User: The target is a Rho guanine nucleotide exchange factor: MKRNVWLTVHGEQQYEGMSADSSDLRVRGTMEETRDGYLLRYEETDGDGKVTTATRLALAPDCIILTRTGEVTSEMVFAEGKEHTSFYAVPYGTLTVAVKAESVKWKLDEDGGMLALRYAITIGGQRGKCALRIRVRTEE

The starting nanobody, numbered sequentially: QLQLVESGGGLVQAGGSLRLSCTASGSTLDMGWFRQGPGKEREFVAVIIVGDGSIYYVDSVKGRFTISRDNAKNTLYLQMNSLKSEDTAVYYCAAIPGNNLSAYYWGKGTRVTVSS

Structure prediction before any mutation:
């Protein structure tokens, strides 16, 4: 059963040669219980309300899979201690993306909860360290 | 959230030159230009990959347009030379933000009109 949720998404990143940066997003989405865990979905819009990106987070005991569709298509797999390489399709070609998760944690129940990721990333030749934290709360 | 602010559009005669600017409010993984001409789909023009400095152009602008970036000002430029009527479009700055919360952010666009 899908439940309507609020997601508070906090991202921090530090890429080599760049200043540390952070941002926050508060968005409506859905939470759905699966056999092995949870599935979170949310969409982002431009200033006119047009959907530009759809994000899917599949939470399993040992990994999180983040999928985006829309203006770019990508998939990132986060499993602690493992490096996963995939491709990030963009209008001018394809960027190679590698992630190595340092910490993958989540705890959700029917009322919501939290997830947290820390990982190293390489994309388009750029190396960085990132953290992502998401708080999930049901509307009902 | 990442904000992208374009400037530098205007009216110019064929054969003329124009320089577009875009300032980003935060980290990006790439920065580039897209355009949408009258009655056409939005098309890729040029991009810089921030990490390794690689540059890509659509074939129709090669040799005429030059993309560059000022890292200190976090500003992207598009120098457009030998402009043709076919270059008439709204030019959009676009970037993949470094925060990994979204795929692409888009500016509001700046209009370039090339007259004979």
């Amino acid at each position: 059963m899908k439940r309507n949720v609020w997601l508070t998404v906090h991202g921090e990143q530090q890429y080599e040669g760049m200043s540390a940066d952070s941002s926050d997003l508060r968005v409506r989405g859905t939470m759905e219980e699966t056999r092995d865990g949870y599935l979170l979905r949310y969409e982002e819009t431009d200033g006119d309300g047009k959907v530009t990106t759809a994000t899917r987070l599949a939470l399993a005991p040992d990994c999180i899979i983040l999928t985006r569709t829309g203006e770019v298509t990508s998939e990132m797999v986060f499993a602690e201690g493992k490096e996963h390489t995939s491709f990030y399709a963009v209008p001018y070609g394809t960027l190679t993306v590698a992630v190595k998760a340092e910490s993958v944690k989540w705890k959700l129940d029917e009322d919501g909860g939290m997830l947290a990721l820390r990982y190293a990333i390489t994309i388009g030749g750029q190396r960085g360290k990132c953290a992502l934290r998401i708080r999930v709360r049901t509307e009902e | 959230q990442l904000q992208l602010v374009e400037s530098g559009g205007g009216l110019v005669q064929a054969g003329g030159s124009l320089r577009l600017s875009c300032t980003a409010s935060g980290s990006t993984l790439d920065m580039g230009w897209f355009r949408q001409g009258p009655g056409k789909e939005r098309e890729f023009v040029a991009v810089i990959i921030v990490g390794d400095g690689s540059i890509y152009y659509v074939d129709s602008v090669k040799g005429r347009f030059t993309i560059s970036r000022d890292n200190a000002k976090n500003t992207l430029y598009l120098q457009m030379n030998s402009l043709k009527s076919e270059d008439t479009a709204v030019y959009y700055c676009a970037a993949i933000p470094g925060n990994n919360l979204s795929a692409y952010y888009w500016g509001k666009g700046t209009r370039v009109t090339v007259s004979s």

Advisor: All structures and binding outcomes here are predictions from modeled complexes, not measurements.

User: The first candidate is D52Q+N99H. Binder Asp52 grazes target Gly124, and binder Asn99 hydrogen-bonds to target Ser23. Can this pair be regarded as beneficial for binding?

Advisor: No, it is predicted to be inconsequential, so the starting design remains the parent sequence. Gln52 rests on target Gly125, while His99 keeps the Ser23 bond and reaches target Gln13. These added contacts bring no evident advantage.

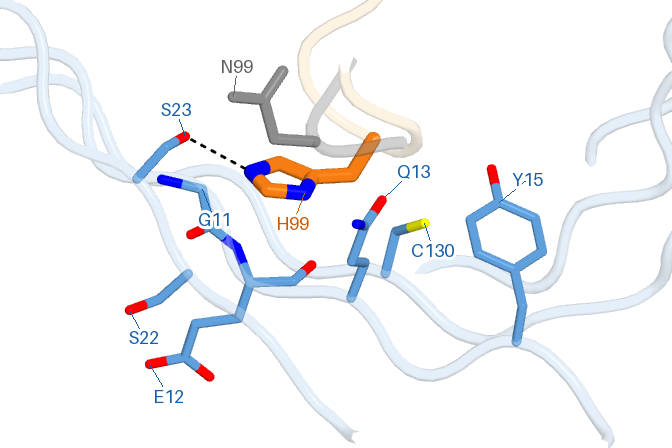
N99H near target Gln13 and Ser23, with the old side chain gray, the new one orange and target residues blue. Throughout, dashed lines are the polar contacts of just the one model drawn; the text follows the consensus of the predictions, so the two can differ.

User: In D52T+A103R, Asp52 changes along with Ala103, which lies against target Val72. Does this candidate gain or lose affinity?

Advisor: It gains predicted affinity and becomes the parent sequence. Arg103 hydrogen-bonds to the backbone of target Thr45, while Thr52 only skims target Gly124 and Gly125. Arginine's long reach may help, but the two substitutions are not separated.

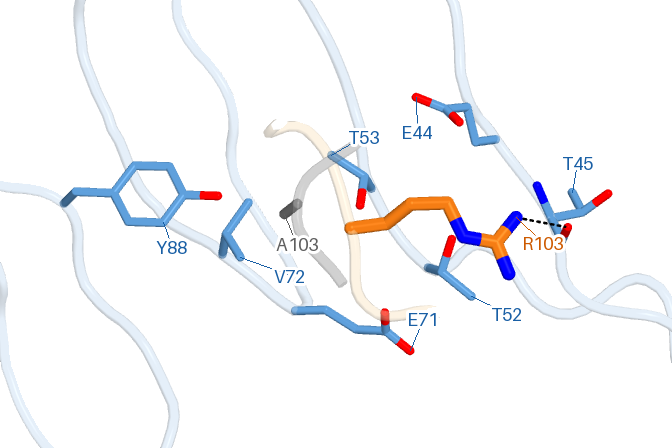
A103R beside target Glu44, Thr45 and Val72.

User: Next is D30L+S102W. Asp30 hydrogen-bonds to target Tyr92; Ser102 bonds to target Glu44 and Thr53 and touches Arg68. Does the pair reduce the binder's hold?

Advisor: Yes, the modeled hold is greatly reduced. Leu30 hardly reaches Tyr92, and Trp102 lies instead among target Met76, Tyr88 and Leu95. The new nonpolar contacts probably cannot repay the hydrogen bonds lost at both positions.

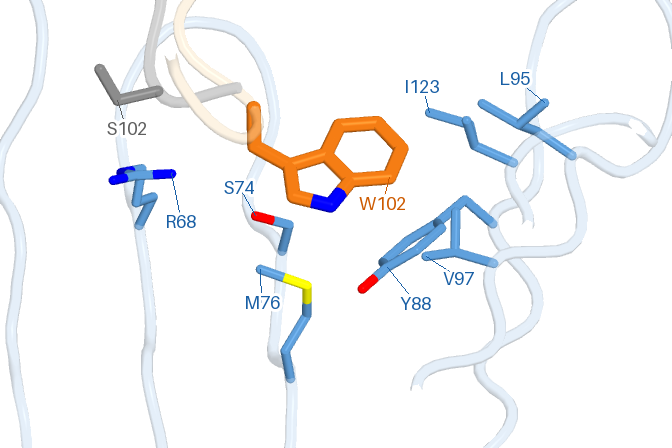
S102W with target Arg68, Met76, Tyr88 and Leu95.

User: T52D+S102G replaces the lightly engaged Thr52 and that same serine beside target Glu44, Thr53 and Arg68. With only these differences, would binding remain the same?

Advisor: No, it is predicted to increase, making this the parent sequence. The restored Asp52 forms a backbone-to-backbone hydrogen bond with target Gly124. Gly102 keeps the Thr53 bond, and binder Asn100 now bonds to Glu44. Glycine may let the loop settle more comfortably, though either substitution could contribute.

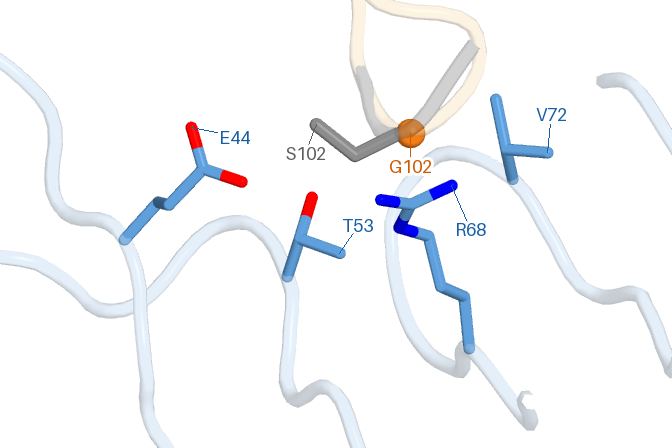
S102G near target Glu44, Thr53 and Arg68.

User: G98Y replaces a glycine whose backbone hydrogen-bonds to target Tyr15. Does it show enhanced affinity over the parent sequence?

Advisor: Yes, computed affinity is greatly enhanced, and G98Y joins the parent sequence. Tyr98 nestles against target Tyr15, Met18 and Gln126. Its ring probably buries aromatic and methionine surface that glycine cannot cover, outweighing the loss of the backbone bond and of binder Asn99's contacts with target Ser22.

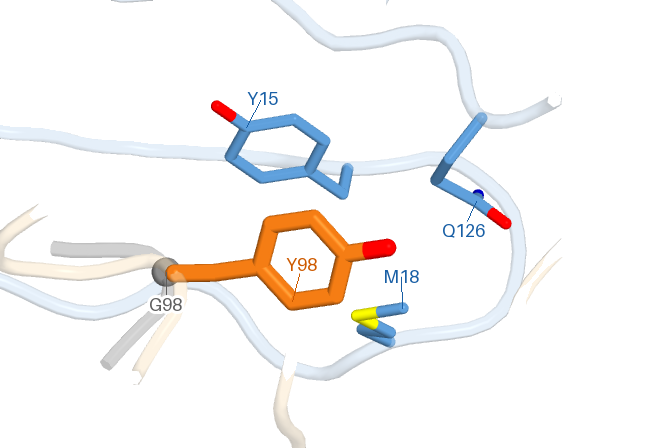
G98Y among target Tyr15, Met18 and Gln126.

User: Binder Leu101 touches target Tyr88 and Ile123, and its backbone bonds to Tyr88. Would L101Y bind less well than the parent sequence?

Advisor: Yes, far less well in the prediction. Tyr101 keeps that bond, adds one to target Tyr119 and meets Met76 and Ile121 there. However, binder Leu29 loses target Tyr88, and binder Ile49 loses target Leu95, suggesting that the larger ring disturbs neighboring packing.

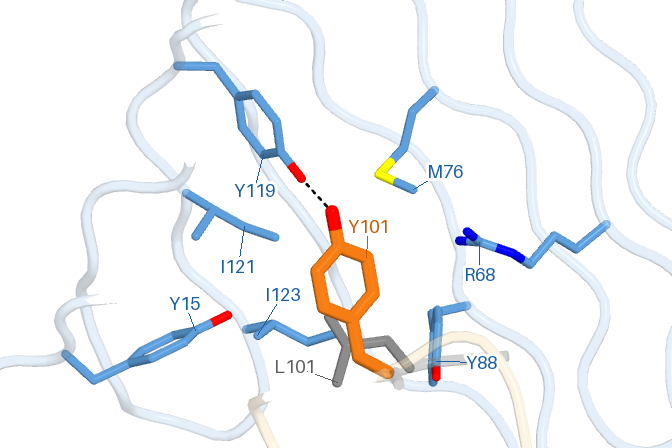
L101Y with target Met76, Tyr88, Tyr119 and Ile121.

User: Binder Tyr56 leans on target Tyr92, and binder Tyr104 on target Glu71, Val72 and Pro91. Can Y56Q+Y104F be considered beneficial?

Advisor: No, it is predicted to be strongly detrimental. Gln56 scarcely meets Tyr92, Phe104 keeps its partners and adds Tyr92, and the binder shifts position. Losing the ring at 56 or the hydroxyl at 104 could be responsible.

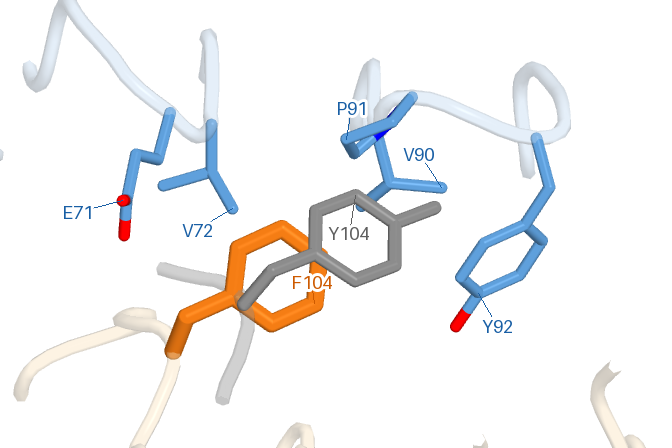
Y104F beside target Glu71, Val72, Pro91 and Tyr92.

User: Binder Leu29 sits against target Tyr88 and Ile123. Tell me whether L29F gains or loses affinity.

Advisor: It loses a great deal of predicted affinity. Phe29 meets target Gln13 instead, and the binder moves, drawing its Ile49 away from target Leu95 and Gly124. The rigid ring seems not to fit where the branched leucine does.

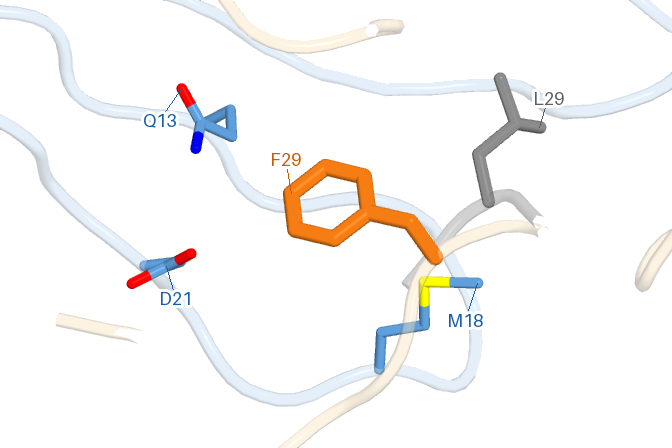
L29F near target Gln13, Met18 and Asp21, with the old binder overlaid on the new pose.

User: I96G+Y98R changes Ile96, which touches target Val72 and Tyr88, and Tyr98, which covers target Tyr15, Met18 and Gln126. Does it loosen the hold?

Advisor: Yes, the computed hold is much weaker. Gly96 only brushes target Tyr92, and Arg98 turns to target Leu95 and Ile123. The binder repositions, and its Asp30 loses the Tyr92 hydrogen bond. Removing two packing side chains together plausibly unseats it.

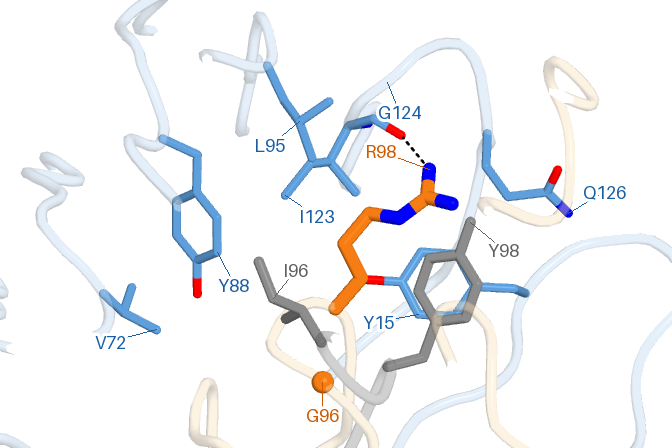
I96G+Y98R with target Tyr15, Val72, Tyr88, Leu95 and Ile123.

User: Y104W enlarges the ring lying on target Glu71, Val72 and Pro91. If that were the only difference, would binding stay the same?

Advisor: No, it is expected to fall sharply. Trp104 trades Pro91 for target Val90 and Tyr92, while binder Ile96 loses its packing, and binder Leu101 its hydrogen bond, with target Tyr88. The bulkier ring may push the binder's loop out of place.

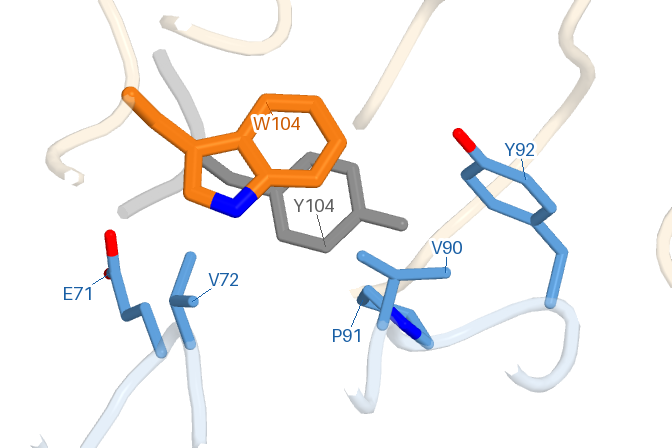
Y104W among target Val72, Val90, Pro91 and Tyr92.

User: In I49W+Y98R, Ile49 starts against target Tyr92, Leu95 and Gly124, and Tyr98 against target Tyr15, Met18 and Gln126. Is affinity enhanced?

Advisor: No, modeled affinity is greatly diminished. Both new residues keep those partners, with Trp49 hydrogen-bonding to Tyr92 and Arg98 to Gln126, so their own contacts do not explain the drop. Packing lost by binder Leu29, Asp30 and Ile96 may matter more.

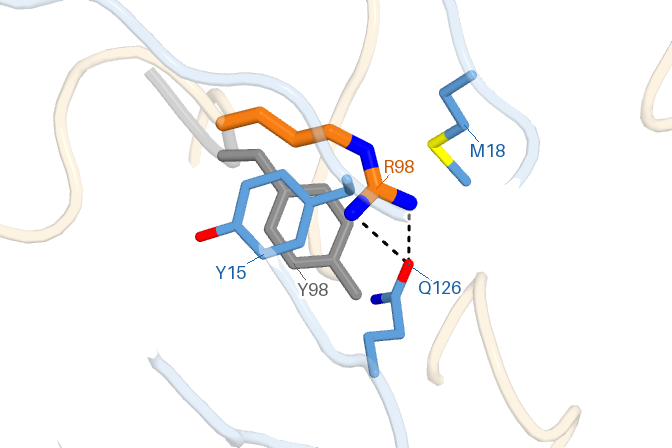
Y98R beside target Tyr15, Met18 and Gln126.

User: Binder Asn100 hydrogen-bonds to target Glu44. Would N100D bind less well?

Advisor: No, about as well by prediction, and the parent sequence stays. Asp100 puts a negative charge near the negative Glu44. The contacts do not explain why this is tolerated, though water might screen the repulsion.

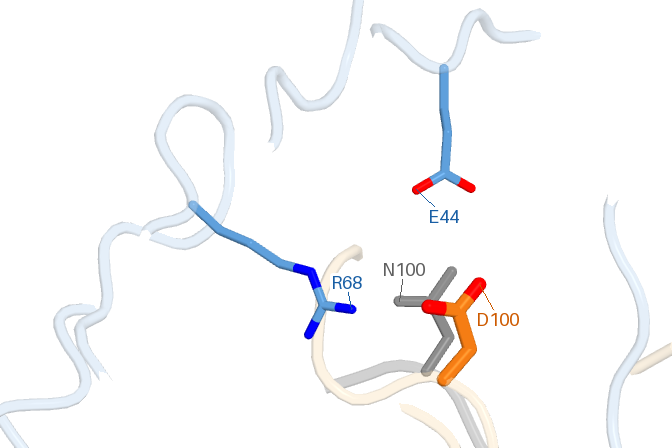
N100D near target Glu44 and Arg68.

User: D30S+Y98L replaces the aspartate bonded to target Tyr92 and the ring on target Tyr15, Met18 and Gln126. Can it be regarded as beneficial?

Advisor: No, it is computed to be detrimental. Leu98 keeps the ring's partners, but Ser30 loses the hydrogen bond and only grazes Tyr92. Serine may be too short, leucine may cover the patch less fully, or both.

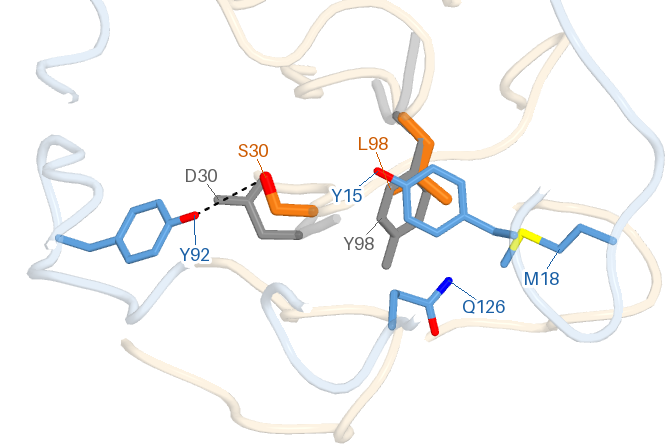
D30S+Y98L with target Tyr15, Met18, Tyr92 and Gln126.

User: In G102A+Y104L, Gly102 starts with a backbone bond to target Thr53, and Tyr104 on target Glu71, Val72 and Pro91. Is affinity gained or lost?

Advisor: Predicted affinity is lost. Ala102 keeps the bond and touches target Arg68, while Leu104 lets go of Val72. The missing ring is a plausible cause, although alanine could also restrict the loop.

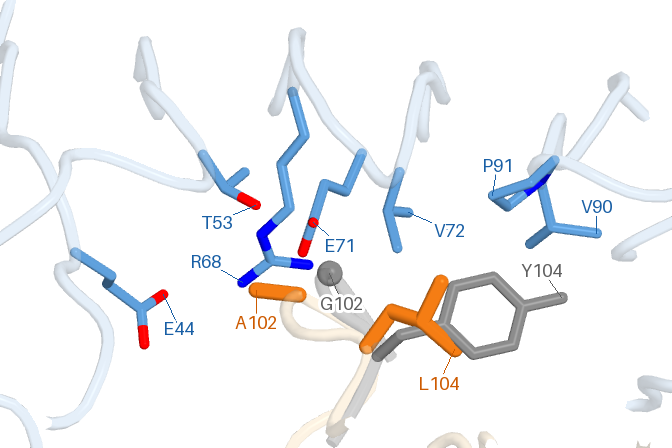
G102A+Y104L near target Thr53, Arg68, Val72 and Pro91.

User: N99T+Y104K changes Asn99, now hydrogen-bonded to target Asp21, and the same tyrosine on target Glu71, Val72 and Pro91. Does it reduce the hold?

Advisor: Yes, the modeled hold is far weaker. Thr99 exchanges the Asp21 bond for a backbone bond to target Ser23, and Lys104 touches only Glu71. Lysine probably replaces the ring poorly on nonpolar Val72 and Pro91, but Thr99 may share the blame.

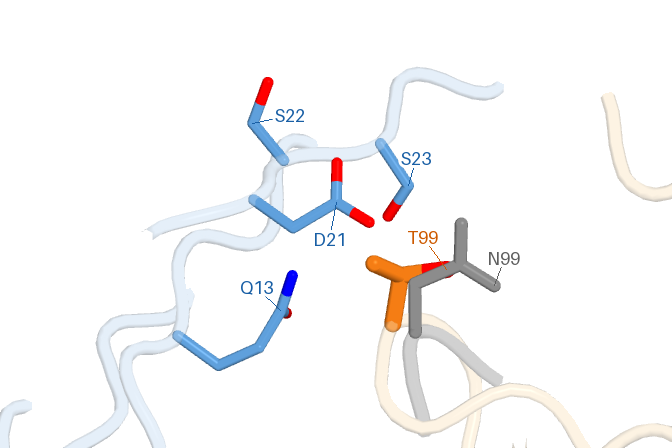
N99T beside target Gln13, Asp21 and Ser23.

User: Which candidate ranks best overall?

Advisor: The one carrying G98Y+S102G+A103R, predicted to bind far better than the start: QLQLVESGGGLVQAGGSLRLSCTASGSTLDMGWFRQGPGKEREFVAVIIVGDGSIYYVDSVKGRFTISRDNAKNTLYLQMNSLKSEDTAVYYCAAIPYNNLGRYYWGKGTRVTVSS

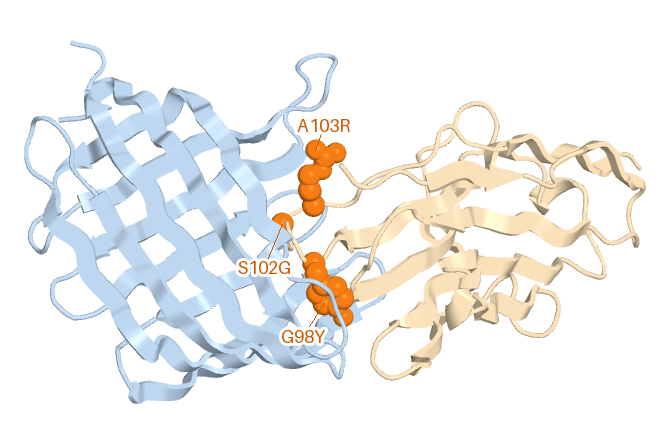
The final complex, with the target pale blue, the binder pale orange and side chains that differ from the start as orange spheres.

User: What does this target want from a binder?

Advisor: The predictions favor close, well-sized packing. The clearest case is tyrosine at binder position 98, covering target Tyr15, Met18 and Gln126. They also favor leucines at 29 and 101 against target Tyr88 and Ile123, and tyrosine at 104 across target Glu71, Val72 and Pro91.

Paired substitutions give less certain support for keeping binder Asp30, Ile49 and Tyr56 around target Tyr92, and binder Ile96 on target Val72 and Tyr88. The same holds for the binder's flexible Gly102 and long Arg103 beside target Thr52 and Thr53. Binder position 100 accepts asparagine or aspartate.

The predictions argue against bulkier aromatics at 29, 101 and 104, even when they add contacts. Candidates with arginine at 98, tryptophan at 102 or lysine at 104 also fare poorly, though each carries a second substitution. A new contact appears to be worth little if it displaces the nonpolar packing around it.